# Designing a minibinder for a HicB-like antitoxin domain protein

Target, a protein containing a HicB-like antitoxin domain: MQYLVIIEKANGNYSAYLPDVPGCVATGKTPEEATKAITEALTMHLDGLTQDGIPLPQPAARADYIAVPIAT

Starting 88-residue minibinder: SNVNLYIRLRITMESGQVIPVYIFHDTPKSEAKSTVKRIRSLVSSRKYKDALLFIDELLGGKFLDSLASLPGFDIDRVKNIEARIEVR

The predicted pose of the binder on its target:
């Protein structure tokens, strides 16, 4: 099962979050470290939901890049 | 150099809804103790809105945006927060 992760540059580091999994956020010095950190946080979160008998969130978000002409 | 803060919260809303939160935050070593102390102080003083706003600032505004997608989350209606914080 795969979830979309969003990595954004923040004040001197990178933040990671998952649009489909509220309450799961991580930061890291590089995008790779932020990805590793959010993976750990997500694993613990999903384990907690399973222990509480709560259904796992369904991956639904998509992300894409679109090309635009230069605008003024 | 930086250290890692692992912040686990269980937020209980006035409705009874429980929201688990798992945060892994990279922070300068020189700031780690004061950051942990600030969060623990706000939670122990039952200043839950202030605690969540401070954590949101640490995370560049992405924390409260993440929570806002949950139906039933309202920062003004938090009944309780249980927090566990580890420094690695």
């Amino acid at each position: 099962m795969q979830y979309l992760v969003i990595i954004e540059k923040a004040n001197g580091n990178y933040s990671a979050y998952l649009p489909d999994v509220p309450g799961c956020v991580a930061t890291g010095k590089t995008p790779e470290e932020a990805t590793k950190a959010i993976t750990e946080a997500l694993t613990m979160h999903l384990d907690g939901l399973t222990q509480d008998g709560i259904p796992l969130p369904q991956p639904a978000a998509r992300a894409d890049y679109i090309a635009v002409p230069i605008a003024t | 150099s930086n250290v890692n803060l692992y912040i686990r919260l269980r937020i209980t809303m006035e409705s009874g809804q429980v929201i688990p939160v798992y945060i892994f935050h990279d922070t300068p070593k020189s700031e780690a103790k004061s950051t942990v102390k600030r969060i623990r102080s706000l939670v122990s003083s039952r200043k839950y809105k202030d605690a969540l706003l401070f954590i949101d600032e640490l995370l560049g505004g992405k924390f409260l945006d993440s929570l806002a997608s949950l139906p039933g989350f309202d920062i003004d209606r938090v009944k309780n927060i249980e927090a566990r914080i580890e420094v690695r």

The binder's second strand pairs with the backbone of target G23, V25 and T27. Side chains on one face meet a target helix carrying A37, E40, A41, M44 and H45, while the binder's second and third helices approach target V25 and Y17.

All structures and binding effects here come from computation, not experiment. Residues belong to the binder unless labelled as the target's.

## Trial 1: F24I

Problem: F24, in strand 2, pairs with target V25 and T27 and rests against target A26, A37 and E40. Does F24I weaken or strengthen the predicted grip?

Solution: It strengthens it greatly and is carried forward. I24 keeps the pairing and trades target A26 for A41 and M44. A compact, branched hydrophobic group probably fits against the helix better than a flat ring.

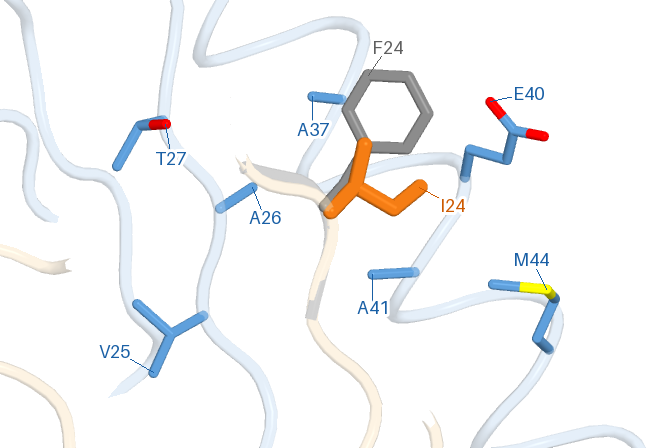
F24I, with the old side chain gray, the new one orange, and target residues including A37, A41 and M44 blue. Throughout, dashed lines are the polar contacts of just the one model drawn; some don't hold up in repeat predictions, and the text doesn't count them.

## Trial 2: G60S/L70I

Problem: Loop residue G60 grazes target A10 and N11, while L70, also in a loop, touches target P22. Can G60S/L70I be expected to benefit binding?

Solution: No, it is inconsequential. Both positions keep their neighbors, although E57 and K62 lose some contact with the target.

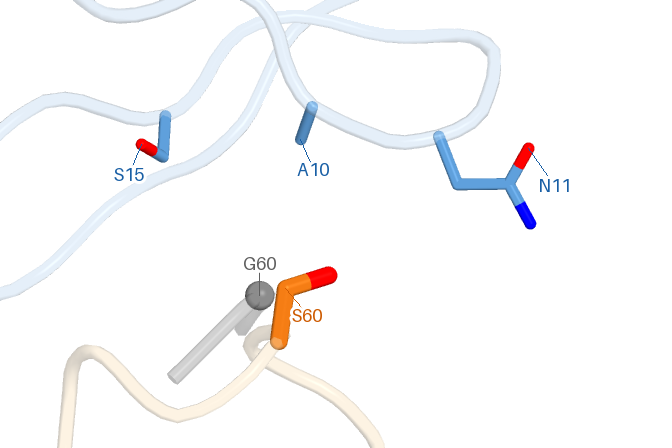
G60S with target A10, N11 and S15.

## Trial 3: L67Y

Problem: L67, in helix 3, only brushes target G23. True or false: L67Y is predicted to favor binding.

Solution: False; it disfavors it. Y67 lies against target P22 and G23, but E57 loses a backbone hydrogen bond to target N11, and K62 its packing against target E8. Accommodating the ring may shift nearby residues.

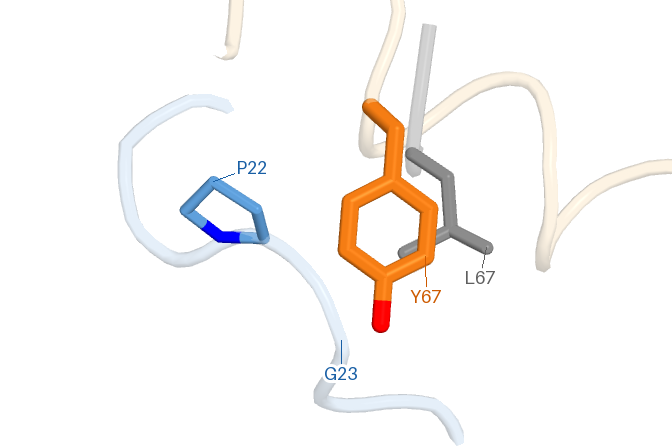
L67Y with target P22 and G23.

## Trial 4: S69R

Problem: S69, in helix 3, scarcely reaches target P22. Where does S69R land relative to the best design so far?

Solution: On par in predicted binding. R69 touches target P19 and hydrogen-bonds to its backbone, a gain perhaps offset by the cost of ordering a flexible side chain.

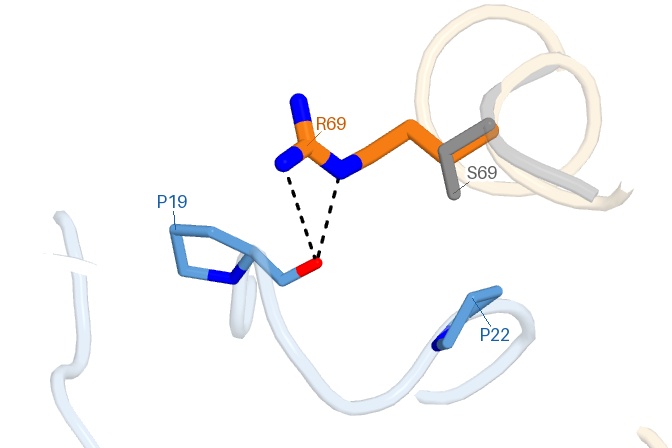
S69R with target P19 and P22.

## Trial 5: I24S

Problem: I24 nestles against target A37, E40, A41 and M44. Does I24S loosen or tighten the modelled grip?

Solution: It loosens it greatly. Strand pairing survives, but of those helix partners S24 retains only target A37. Small, polar serine probably leaves the hydrophobic space unfilled.

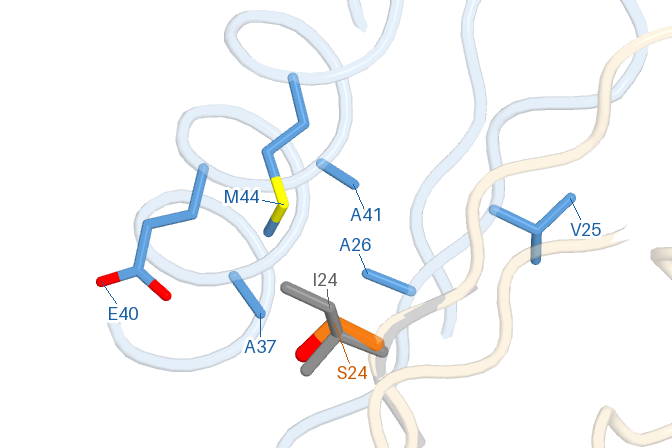
I24S with target A37, E40, A41 and M44.

## Trial 6: V21N/L59V

Problem: V21, in strand 2, touches target G23. L59, in helix 2, covers target V25 and makes a backbone hydrogen bond to target S15. Is V21N/L59V predicted to be beneficial?

Solution: No, it makes little difference. Those contacts persist and V59 adds target T27, while Y6 and I24 lose target M44. Gains and losses may cancel.

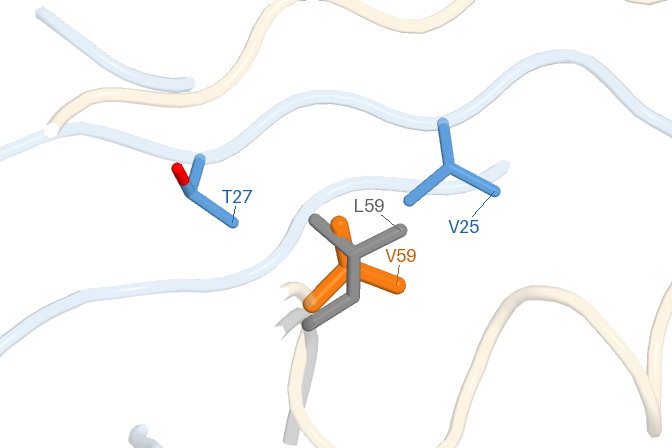
L59V with target V25 and T27.

## Trial 7: E57Q

Problem: E57, in helix 2, makes a backbone hydrogen bond to target N11. True or false: E57Q would favor predicted binding.

Solution: False; binding is essentially unaffected. Q57 has no lasting target contact, suggesting that neither the charge nor that bond matters much.

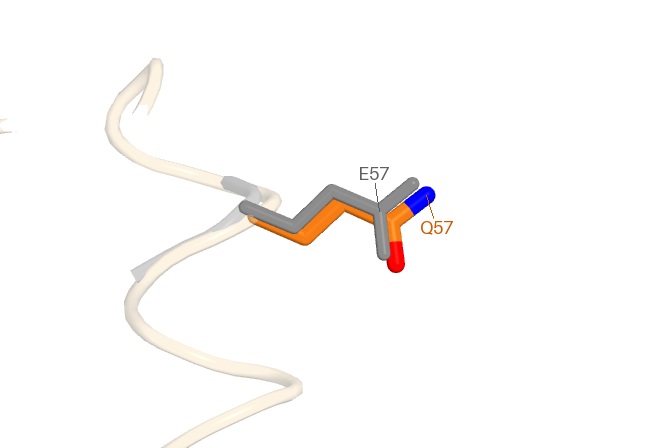
E57Q, with no target residue near enough to draw.

## Trial 8: L59N/R88Q

Problem: L59 covers target V25, and R88, in strand 3, forms a salt bridge with target E40. Where does L59N/R88Q land against the best design so far?

Solution: Below it in predicted binding. N59 keeps leucine's contacts, but the salt bridge disappears. The lost charge pair, a polar amide against valine, or both could be responsible.

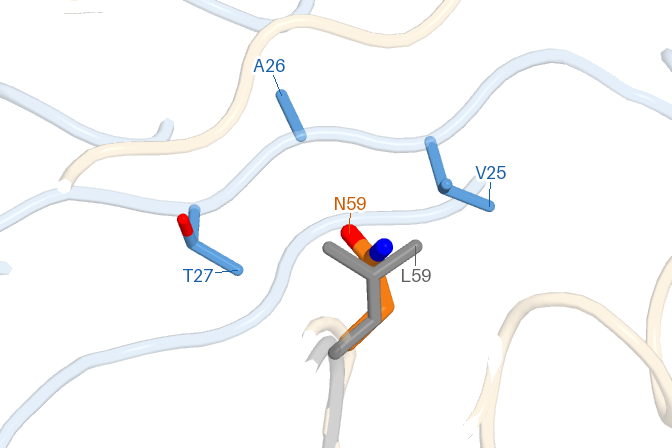
L59N with target V25, A26 and T27.

## Trial 9: F63L

Problem: F63, in helix 3, grazes target V25. Does F63L weaken or strengthen the computed grip?

Solution: It strengthens it, and joins F24I in the best design so far. L63 only brushes target G23 and V25, so the contacts do not explain the gain.

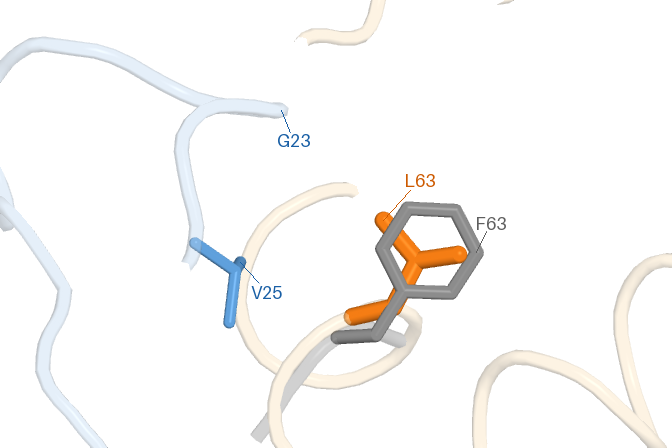
F63L with target G23 and V25.

## Trial 10: L59Y/L63Y

Problem: L59 rests on target V25, and L63 lightly touches target G23 and V25. Can L59Y/L63Y be regarded as beneficial?

Solution: No, it is predicted to be highly detrimental. Both tyrosines contact target V25, and Y59 also reaches target A26 and T27, but Y22 loses its backbone bonds to target G23 and V25. The added bulk may pry the paired strands apart.

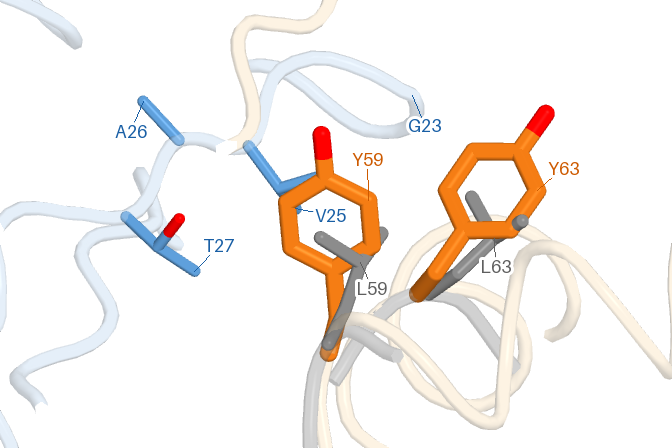
L59Y/L63Y with target G23, V25, A26 and T27.

## Trial 11: I24W

Problem: I24 meets target A37, E40, A41 and M44. True or false: I24W is expected to favor binding.

Solution: False; it strongly disfavors it. W24 keeps the same partners, but target E40 loses its contacts with Y6 and its salt bridge with R88. The large ring probably crowds this area.

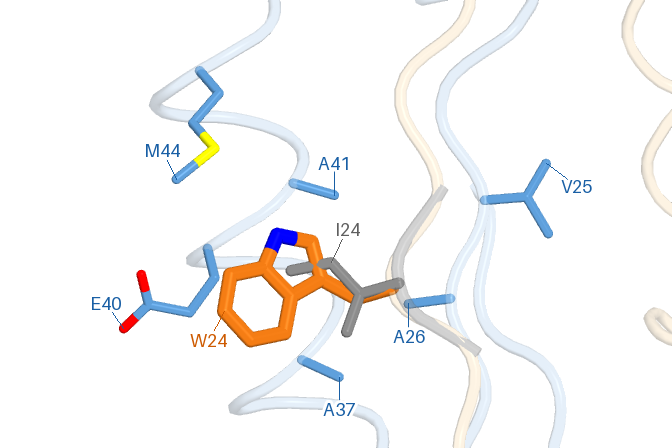
I24W with target A37, E40, A41 and M44.

## Trial 12: Y22V/S69L

Problem: Y22, in strand 2, pairs with target G23 and V25 and leans on target M44 and H45. S69 grazes target P22. Where does Y22V/S69L land relative to the best design so far?

Solution: Level with it, by prediction. V22 keeps those contacts and adds target A41, L69 reaches target P19, and I24 loses target M44. The ring at 22 appears dispensable.

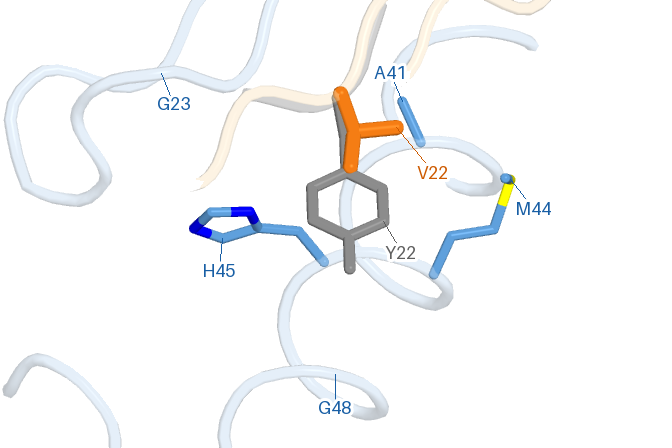
Y22V with target A41, M44 and H45.

## Trial 13: Y22N/S66N

Problem: Y22 touches target M44 and H45, while S66, in helix 3, hydrogen-bonds to the backbone of target G23. Does Y22N/S66N weaken or strengthen the predicted grip?

Solution: Neither; it is essentially unchanged. N22 adds a hydrogen bond to target H45, and N66 adds one to the backbone of target L18. These bonds may merely repay the cost of shedding water.

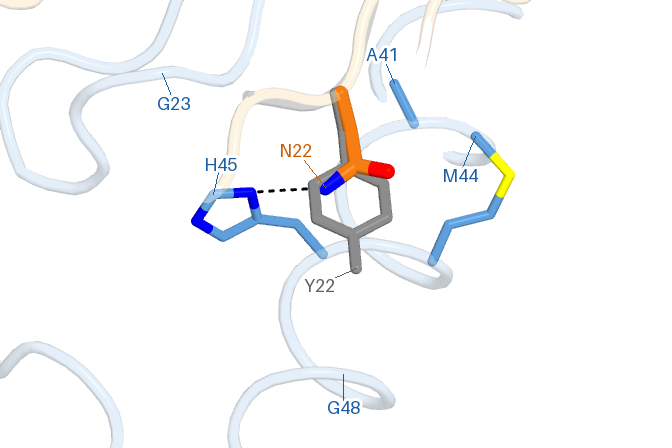
Y22N with target A41, M44 and H45.

## Trial 14: N2R/L59M

Problem: N2, in strand 1, lies against target K29, and L59 against target V25. Is N2R/L59M expected to help engagement?

Solution: No, it is inconsequential. M59 spreads over target V25, A26 and T27, while R2 puts a positive charge beside target K29. Repulsion may offset the packing, or both may matter little.

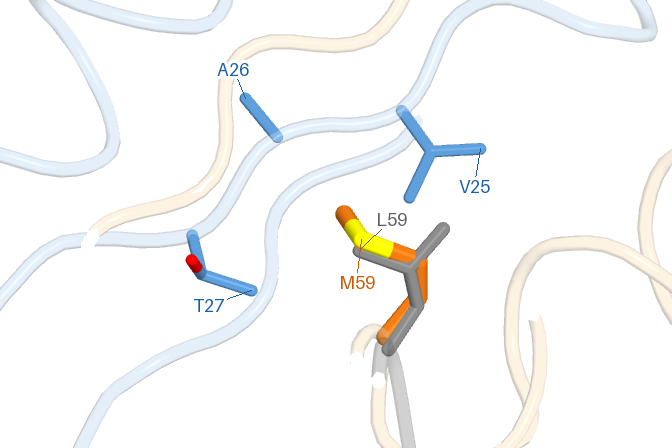
L59M with target V25, A26 and T27.

## Trial 15: E57D

Problem: E57 now only skims target N11. True or false: E57D would favor modelled binding.

Solution: False; it stays about the same. The shorter D57 makes no persistent target contact, consistent with a peripheral position.

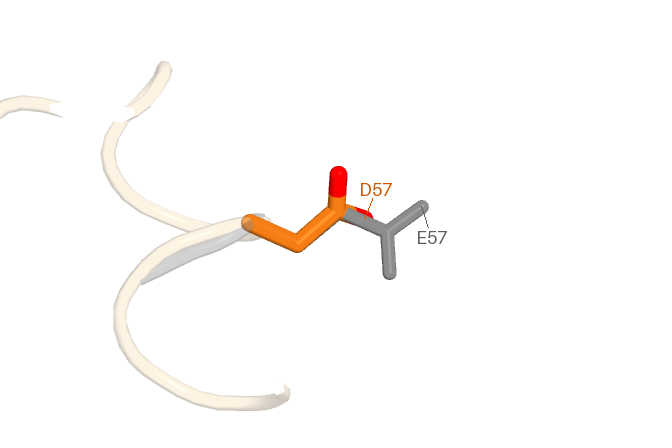
E57D, with no target residue near enough to draw.

## Trial 16: Y22T/D65I

Problem: Y22 leans on target M44 and H45, while D65, in helix 3, has no stable target partner. Where does Y22T/D65I land against the best design so far?

Solution: Above it in predicted binding, and both substitutions are carried forward. T22 keeps the strand pairing, adds target A41 and hydrogen-bonds to target H45, while I65 settles against target Y17. Threonine's strand-friendly shape and hydroxyl could help, as could isoleucine covering an aromatic ring, but neither substitution is tested alone.

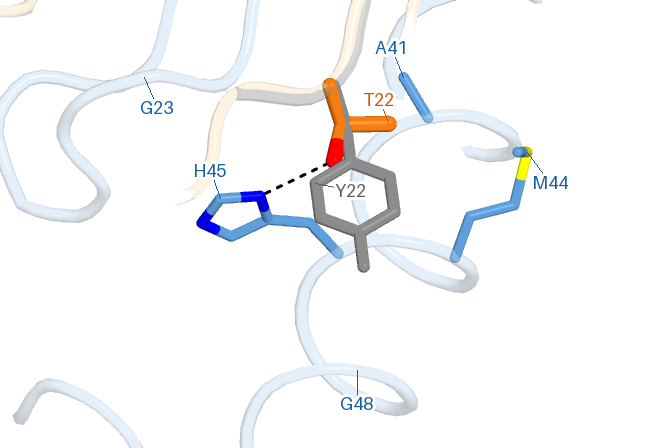
Y22T with target A41, M44 and H45.

## Trial 17: H25L

Problem: H25, in strand 2, touches and hydrogen-bonds to target T27. Does H25L loosen or tighten the computed grip?

Solution: Neither. L25 keeps the packing without the hydrogen bond, which suggests that this bond contributes little.

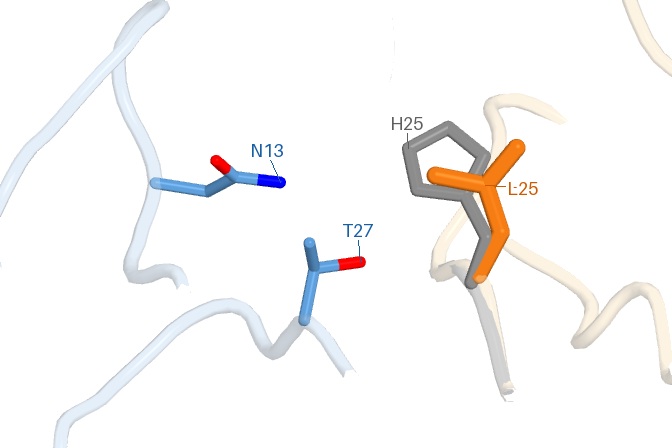
H25L with target N13 and T27.

## Trial 18: L63F/I65L

Problem: L63 grazes target V25, and I65 rests on target Y17. Can L63F/I65L be regarded as beneficial?

Solution: No, its predicted effect is negligible. Both contacts remain. Phenylalanine returns without an evident penalty, so leucine's earlier advantage at 63 may depend on its surroundings, or I65L may compensate.

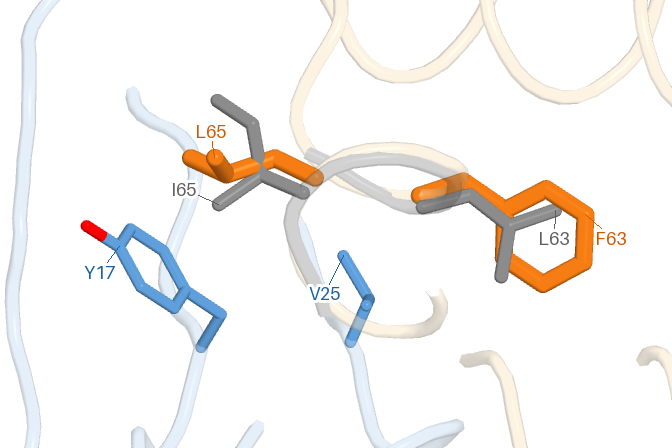
L63F/I65L with target Y17 and V25.

## Trial 19: V21M/L70R

Problem: V21 touches target G23, and L70 touches target P22. True or false: V21M/L70R is predicted to favor binding.

Solution: False; binding is about the same. Both new residues keep those partners, with arginine's hydrocarbon stem perhaps standing in for leucine.

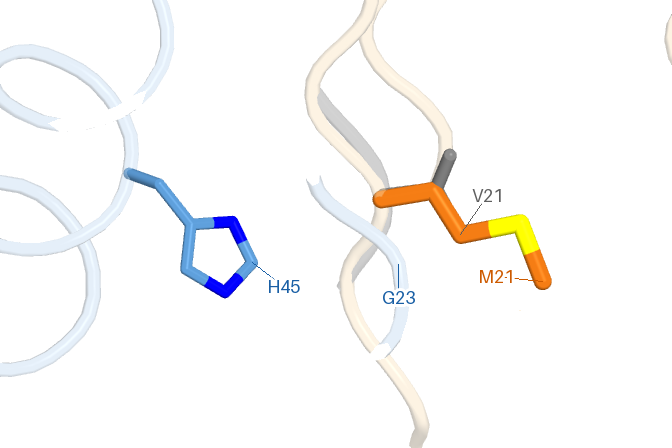
V21M with target G23 and H45.

## The final design: Y22T/F24I/F63L/D65I

The best design overall comes from trial 16 and is predicted to bind far better than the start, with a confidently modelled interface.

Final sequence: SNVNLYIRLRITMESGQVIPVTIIHDTPKSEAKSTVKRIRSLVSSRKYKDALLFIDELLGGKLLISLASLPGFDIDRVKNIEARIEVR

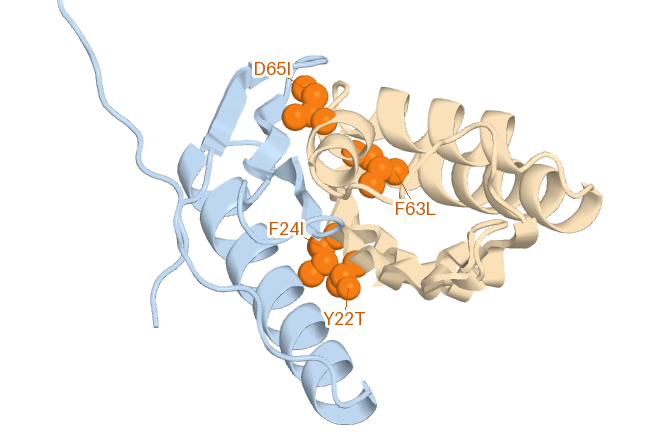
The final complex, with the target pale blue, the binder pale orange and the substituted side chains as orange spheres.

## What this target wants

The predictions favor a binder strand whose positions 22 and 24 pair with the backbone of target G23, V25 and T27. Position 24 shows the clearest preference, for a medium-sized, branched hydrophobic side chain: isoleucine far outperforms phenylalanine, serine and tryptophan.

Position 22 is more tolerant, and the best combination has threonine there, beside target H45, with an aliphatic residue at 65 against target Y17. Leucine, valine and methionine all appear acceptable at 59, and leucine at 63 helps in at least one setting. Salt bridges from R10, K62 and R88 to target D52, E8 and E40, respectively, surround this core.

The predictions disfavor tyrosine at 67, tyrosines together at 59 and 63, and asparagine at 59 combined with loss of R88's charge. They favor preserving the paired strand and the fit at 24 over adding bulk or contacts at the rim.